Researcher: Which surface does this minibinder cover? The target is ATP synthase subunit delta from Cytophagia, possibly just one domain of it.

Target sequence: MFDHRASVRYAKPLIDLSISKGIIEDVFKDVNLFLDTCKSNYDFSLMLKNPIVPLNKKVDILKDIFSKTFNDLTLNTFIKIIYNNRDHILENICKKFVDLYNKHKNIQDVTLTSAIRLDESSLKKIKSKLSKLSTKSISINQKINSNIIGGFILKVDDKMYDASYRTKLKNIKKTLLNN

Starting binder: SMTPEERLLHALIESNIRRGRFFLAKFLRAKAAGNDPALAEMYKRLTLYHANMGEYYLERLERVMAQ

Co-folded model of the target and the binder:
């Protein structure tokens, strides 16, 4: 497939914009509907790749089929892709969007707060431990707070795990007193 | 960059956390067994000793780092 990088060039802006507008699920549904149409109607897929069919005809056909179901962002992006002479790779662009969507859904953002920036070895160990607790890929965003002495604080969504000296010592006493 | 005093305080805190956890585990086992209350009390006091020393060194480290 010779246009793999071209597919990313068009899919990436679509997913980024759909995330920023909070409509990524609607756009994902539209993209799958398009891919399902291509899969079940091979002549439709071939028509999009046929250079004899004028671009305005391809746009008219796309609008006729999808304008009542697609989100405006999806439809307008497809029209722009066709008029940019990328009609032949529109299906591959949509497949790439699905790949990017799956990666987006499979990332867990984690904030790590420590007094000093941790080295790659320490981050790798923390990432490994977090991966055992999650099926998602872990993305660590480091923050520096000099008030945290000995260890770090992890924030995952609305949960917090504190591995500082103060918390470790507090927990020893707490466990002792509760037993 | 860490001074020698800061490195020593870190080591002292870490040692007392490790020893405190060790004696806490001993206490919990002795309490669960229930057959030697004097031994369980000794482990409780050792746990508190190490937790208190760890806090002492941490407070000192906090002062050193604030200046």

Modeller: Its two helices cover the target's last helix, from Tyr165 to Leu176, along with the terminal Asn179 and a nearby loop carrying Ile149. Residues we number above 100 are the target's, and the rest are the binder's. All structures and binding effects here come from a predictive model, not from experiment.

Researcher: What happens with tyrosine in place of Glu14 and isoleucine in place of Met65?

Modeller: Predicted affinity is about the same, so the start remains the working design. Glu14 hydrogen-bonds to Tyr165 and rests against it, whereas tyrosine finds no lasting contact. Isoleucine takes over methionine's nonpolar contact with Ile149.

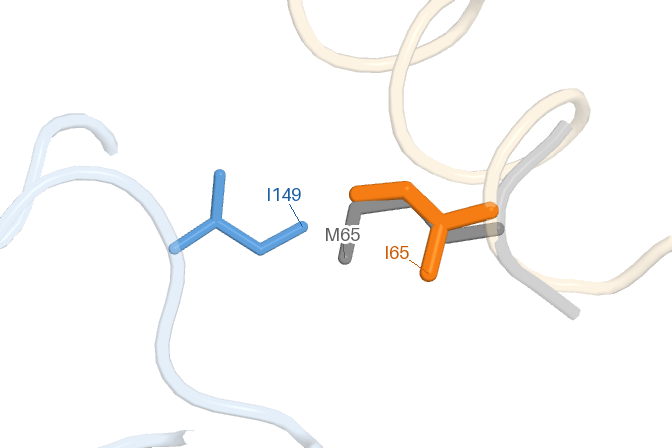
Isoleucine in place of Met65 beside Ile149, with the old side chain gray, the new one orange and the target blue. Each close-up shows one of several predicted models, with close polar atoms joined by dashes; the discussion ignores those that don't recur across predictions.

Researcher: And glycine in place of Glu14, with alanine in place of Gly20?

Modeller: The calculation has no real preference, and neither change is kept. Position 14 again lets go of Tyr165, while alanine's methyl group settles against Ile172, which glycine only grazes. The Glu14 hydrogen bond seems dispensable.

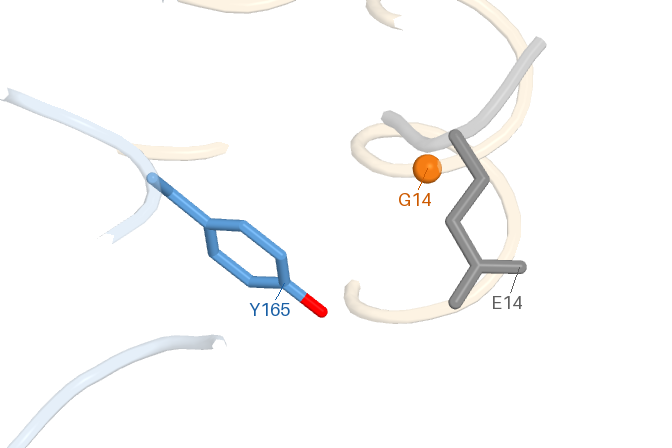
Glycine in place of Glu14, shown with Tyr165.

Researcher: How about lysine in place of Ile13 and phenylalanine in place of Leu58?

Modeller: That mutant comes out far behind in the prediction and is dropped. Ile13 lies against Tyr165, and Leu58 fits among Ile149, Tyr165 and Arg166. A charge or a bulky ring might disrupt this cluster, but the model cannot place the mutant reliably.

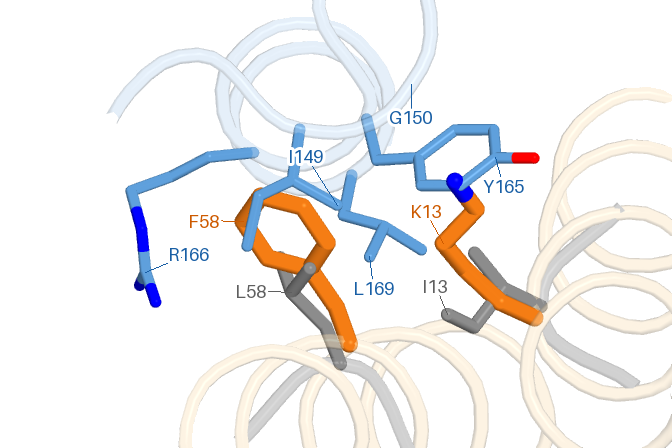
Phenylalanine in place of Leu58 and lysine in place of Ile13, overlaid on the working design's pose near Ile149, Tyr165 and Arg166.

Researcher: Phenylalanine in place of Gly20 and tyrosine in place of Ala51?

Modeller: A large predicted loss, so the working design stands. Gly20 skims Ile172 and Ala51 sits against Lys173. The mutant's position is uncertain, though large rings replacing such small residues could hold the helices off the target.

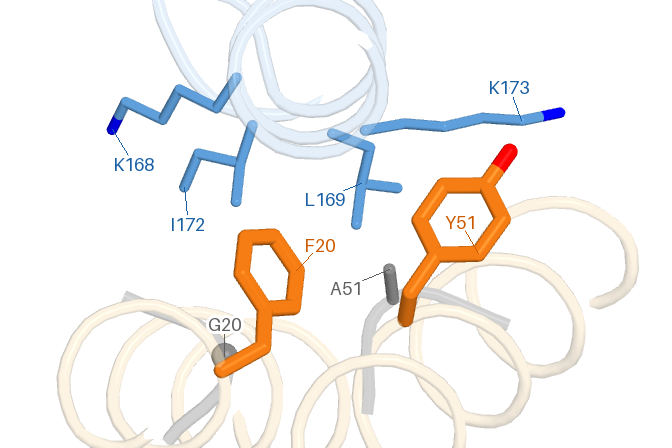
Tyrosine in place of Ala51 and phenylalanine in place of Gly20, near Ile172 and Lys173.

Researcher: What about glutamate in place of Asn52 and lysine in place of Arg60?

Modeller: The mutant comes out level and is not adopted. Asn52's hydrogen bond to Lys173 disappears, and glutamate forms no stable salt bridge despite its complementary charge. Position 60 has no regular target contact with either side chain.

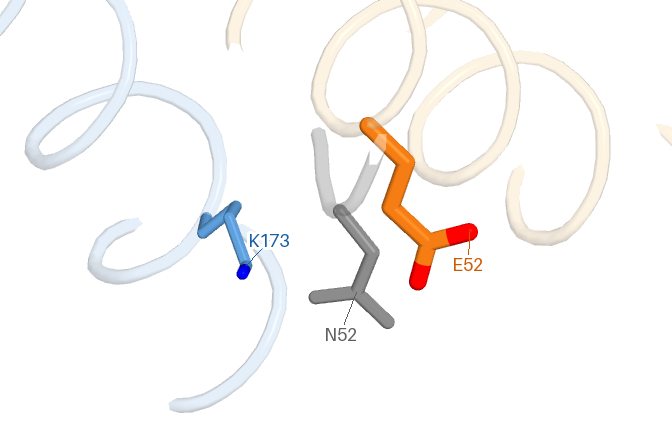
Glutamate in place of Asn52, shown with Lys173.

Researcher: Tryptophan in place of Leu48, tyrosine in place of Gly54 and isoleucine in place of Leu58?

Modeller: Expected binding hardly moves, so none is retained. Tryptophan extends position 48's reach from Leu176 to Lys173 and Leu177. Where glycine just brushes Leu169, tyrosine meets Tyr165, Lys168 and Leu169 and hydrogen-bonds to the Tyr165 backbone. However, position 58 loses Ile149 and Arg166, and Ile17 trades Tyr165 and Leu169 for Ile172. The new contacts may merely offset the old.

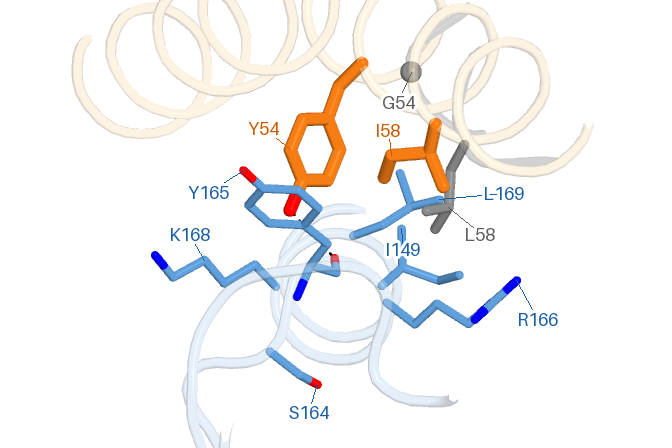
Isoleucine in place of Leu58 and tyrosine in place of Gly54, near Ile149, Tyr165, Arg166, Lys168 and Leu169.

Researcher: Leucine in place of His10, asparagine in place of Arg21 and histidine in place of Leu61?

Modeller: This comes out ahead in the prediction and becomes the working design. Leucine gives up histidine's hydrogen bond to Tyr165 but touches both that ring and Ile149, plausibly joining two hydrophobic spots. Asparagine keeps Ile172 and releases Lys168, perhaps easing repulsion between positive charges. His61 still meets Ile149. Elsewhere Met65 gains Ser146, while Tyr165 loses its contact with Leu58 and its hydrogen bond with Glu14. No single change can take the credit.

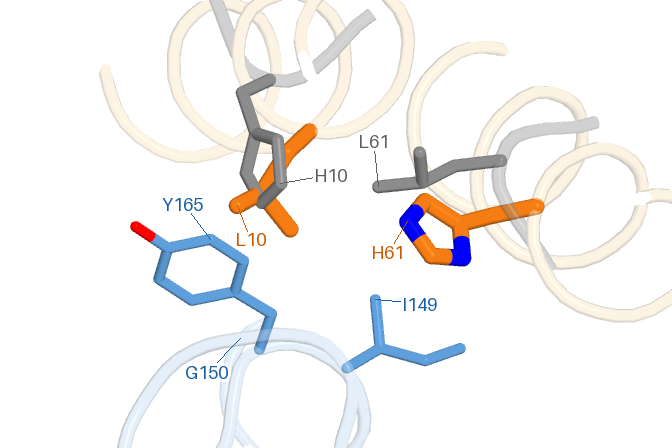
Leucine in place of His10 and histidine in place of Leu61, with Ile149, Gly150 and Tyr165.

Researcher: From there, phenylalanine in place of Leu10, alanine in place of Glu14 and glutamine in place of Glu55?

Modeller: The calculation strongly disfavors it, and it is discarded. In the working design, Leu10 spans Ile149 and Tyr165, Glu14 touches Tyr165, and Glu55 lies on Leu169 while pairing with Lys173. No dependable arrangement emerges for the mutant. Since position 14 tolerates earlier replacements, I suspect the larger ring or the missing charge.

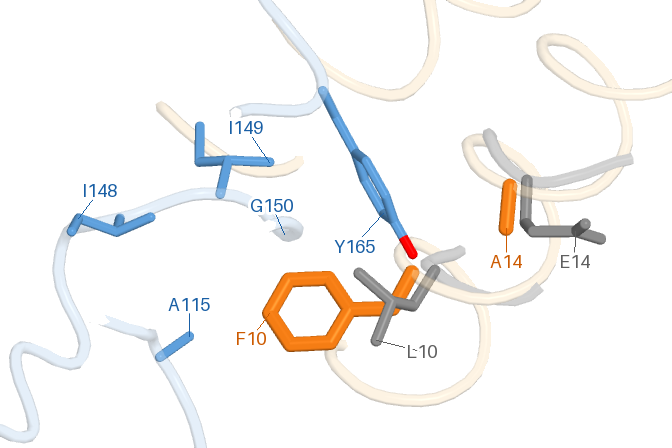
Phenylalanine in place of Leu10 and alanine in place of Glu14, near Ile149, Gly150 and Tyr165.

Researcher: Tryptophan in place of Leu10 and leucine in place of Ile17?

Modeller: Predicted affinity is much lower, so both are left out. Tryptophan may be too large for leucine's spot by Ile149 and Tyr165. Ile17 nestles against Tyr165, Lys168 and Leu169, where different branching could also matter. Without a trustworthy structure, both are guesses.

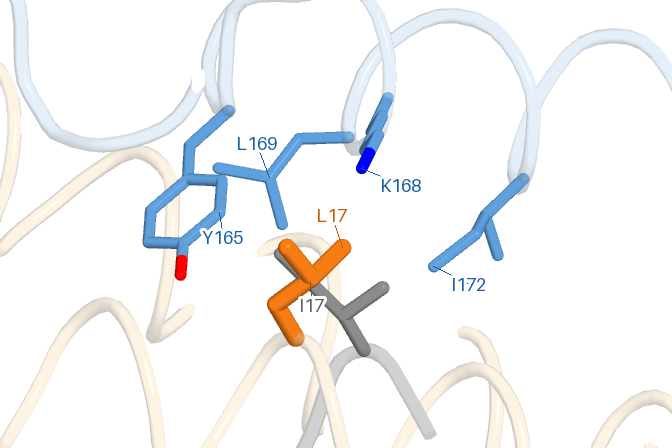
Leucine in place of Ile17, with Tyr165, Lys168, Leu169 and Ile172.

Researcher: Tyrosine in place of Leu10, isoleucine in place of Leu58 and asparagine in place of Met65?

Modeller: It is expected to be a far weaker binder and is set aside. All three original residues touch Ile149, so that patch may be disturbed from several sides, although the mutant's docking is unresolved. Phenylalanine, tryptophan and tyrosine at position 10 each accompany a large predicted loss, but never as the only change.

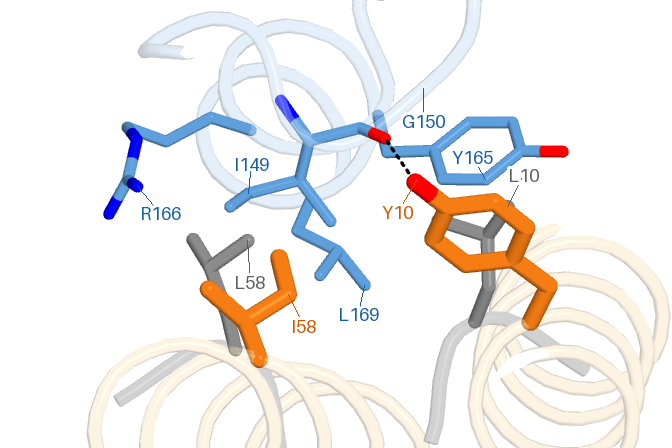
Isoleucine in place of Leu58 and tyrosine in place of Leu10, near Ile149, Tyr165 and Arg166.

Researcher: Tyrosine in place of Phe27, leucine in place of Ala51 and methionine in place of Glu62?

Modeller: The prediction puts it far behind, leaving the working design intact. Tyrosine keeps Leu176 and swaps packing on Asn179 for a hydrogen bond to its backbone. Leucine touches Leu169 as well as Lys173. Methionine retains Ile149 but cannot make glutamate's salt bridge with Arg166. Contacts also vanish between Leu10 and Ile149, Lys31 and Asn179, and Lys44 and Leu176, suggesting a poorer fit at both ends.

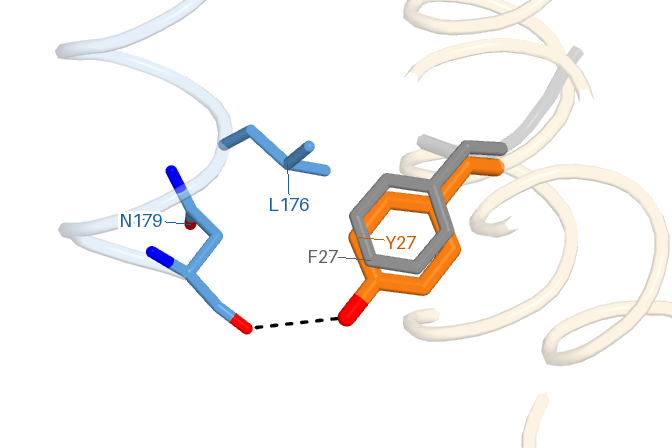
Tyrosine in place of Phe27, with Leu176 and Asn179.

Researcher: Isoleucine in place of Ala51 and leucine in place of His61?

Modeller: Here the predicted loss is large, and neither is kept. Ala51 adjoins Lys173 and His61 adjoins Ile149, but the mutant's contacts cannot be assigned reliably. Leucine at 61 is present in the starting design, so crowding at 51 seems the likelier cause.

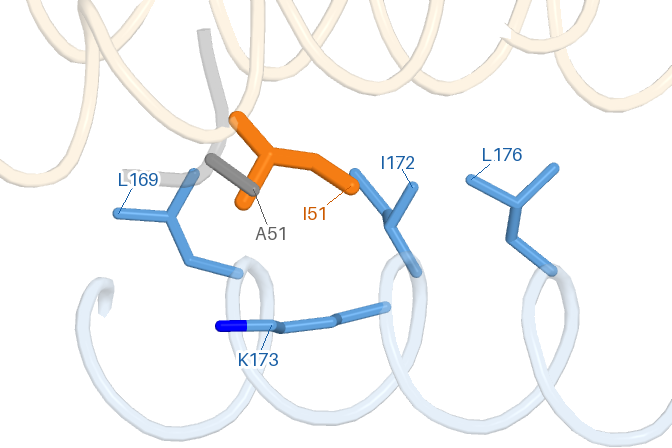
Isoleucine in place of Ala51, among Leu169, Ile172, Lys173 and Leu176.

Researcher: Threonine in place of Phe27 and tryptophan in place of Met65?

Modeller: That pair is heavily disfavored by the calculation and goes no further. The smaller threonine holds Leu176 but loses Asn179, while tryptophan keeps Ser146 but loses Ile149. Reduced packing at either end could be responsible.

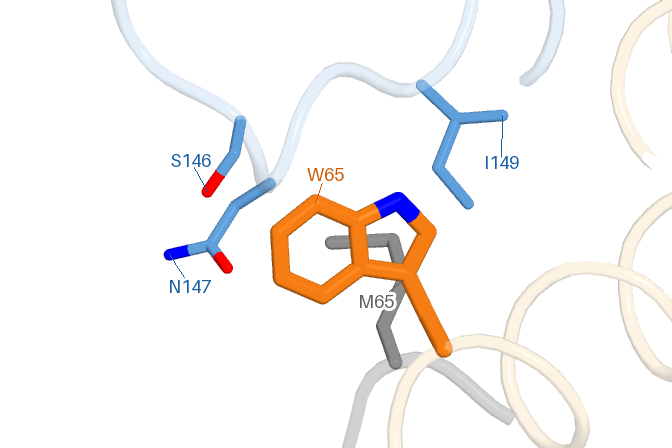
Tryptophan in place of Met65, with Ser146, Asn147 and Ile149.

Researcher: Methionine in place of Asn21 and aspartate in place of Glu55?

Modeller: There is no clear predicted gain or loss, so the working design stays. Methionine touches Ile172 as asparagine does. The shorter aspartate gives up packing on Leu169 and Lys173 yet preserves the Lys173 salt bridge, hinting that charge matters more than length here.

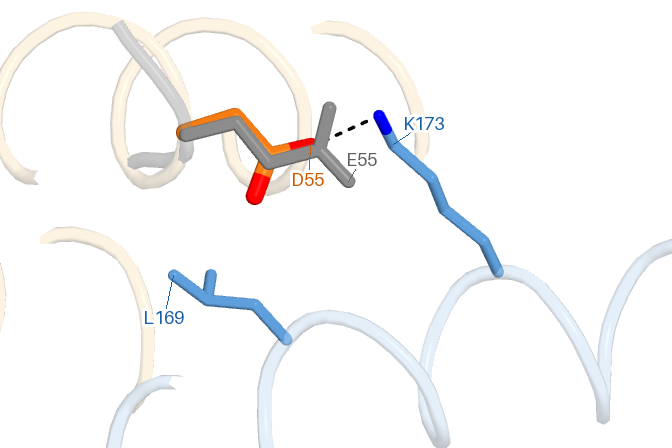
Aspartate in place of Glu55, with Leu169 and Lys173.

Researcher: Glutamine in place of Ile13 and arginine in place of Ala66?

Modeller: Predicted affinity is higher, and both changes carry forward. Glutamine lies against Tyr165 as isoleucine does, so a neutral polar residue fits there. Position 66 has no persistent target contact before or after. The contacts leave this gain unexplained.

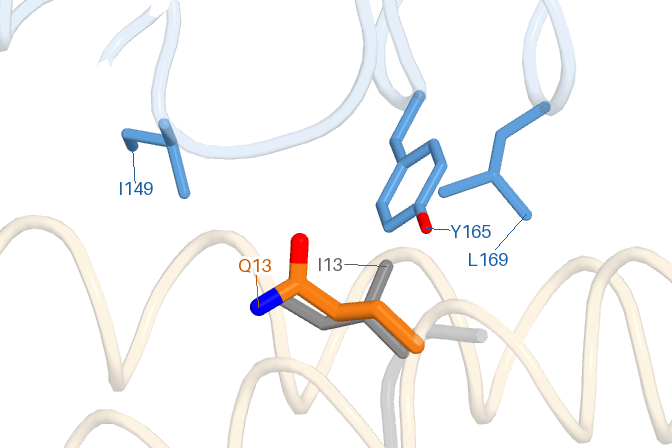
Glutamine in place of Ile13, with Ile149, Tyr165 and Leu169.

Researcher: Valine in place of Ala30 and arginine in place of Met42?

Modeller: The calculation favors this mutant, making it the working design. Neither position steadily touches the target in either version, so any effect is presumably indirect, perhaps through the binder's own fold.

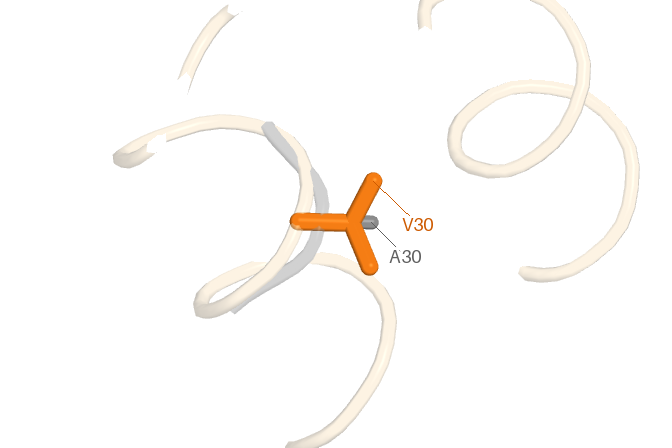
Valine in place of Ala30, with no target residue near enough to draw.

Researcher: Which design is best overall?

Modeller: That last mutant, which is expected to be a much stronger binder than the start and has a confidently modelled interface. It carries Leu10, Gln13, Asn21, Val30, Arg42, His61 and Arg66.

Final sequence: SMTPEERLLLALQESNIRRGNFFLAKFLRVKAAGNDPALAERYKRLTLYHANMGEYYLERHERVMRQ

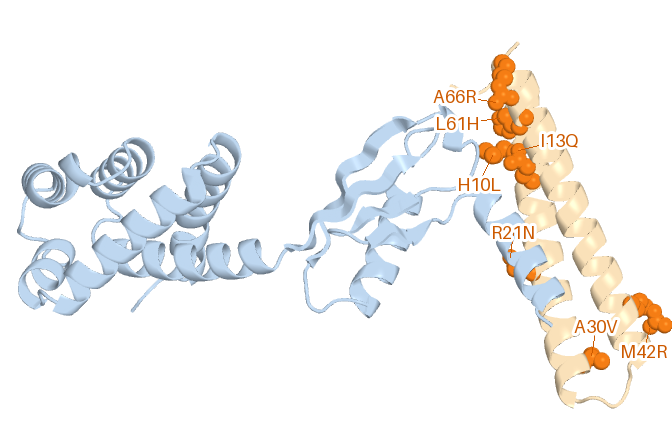
The final complex, with the target pale blue, the binder pale orange and side chains that differ from the start as orange spheres.

Researcher: So what does this target want from a binder?

Modeller: The predictions favor compact nonpolar packing around Ile149, Tyr165 and Leu169, supplied by Leu10, Ile17, Leu58 and Met65, with Gln13 and His61 alongside. Toward the target's end, Leu24, Phe27 and Leu48 cover Leu176, and Lys31 hydrogen-bonds to the Asn179 backbone. Acids at 55 and 62 appear to suit Lys173 and Arg166, whereas the side-chain hydrogen bonds from 10, 14 and 52 seem optional. The calculation disfavors mutants with phenylalanine, tyrosine or tryptophan at 10, anything tried that is larger than alanine at 51, or an uncharged residue at 55 or 62. Those changes always come with others, so each warning is an inference.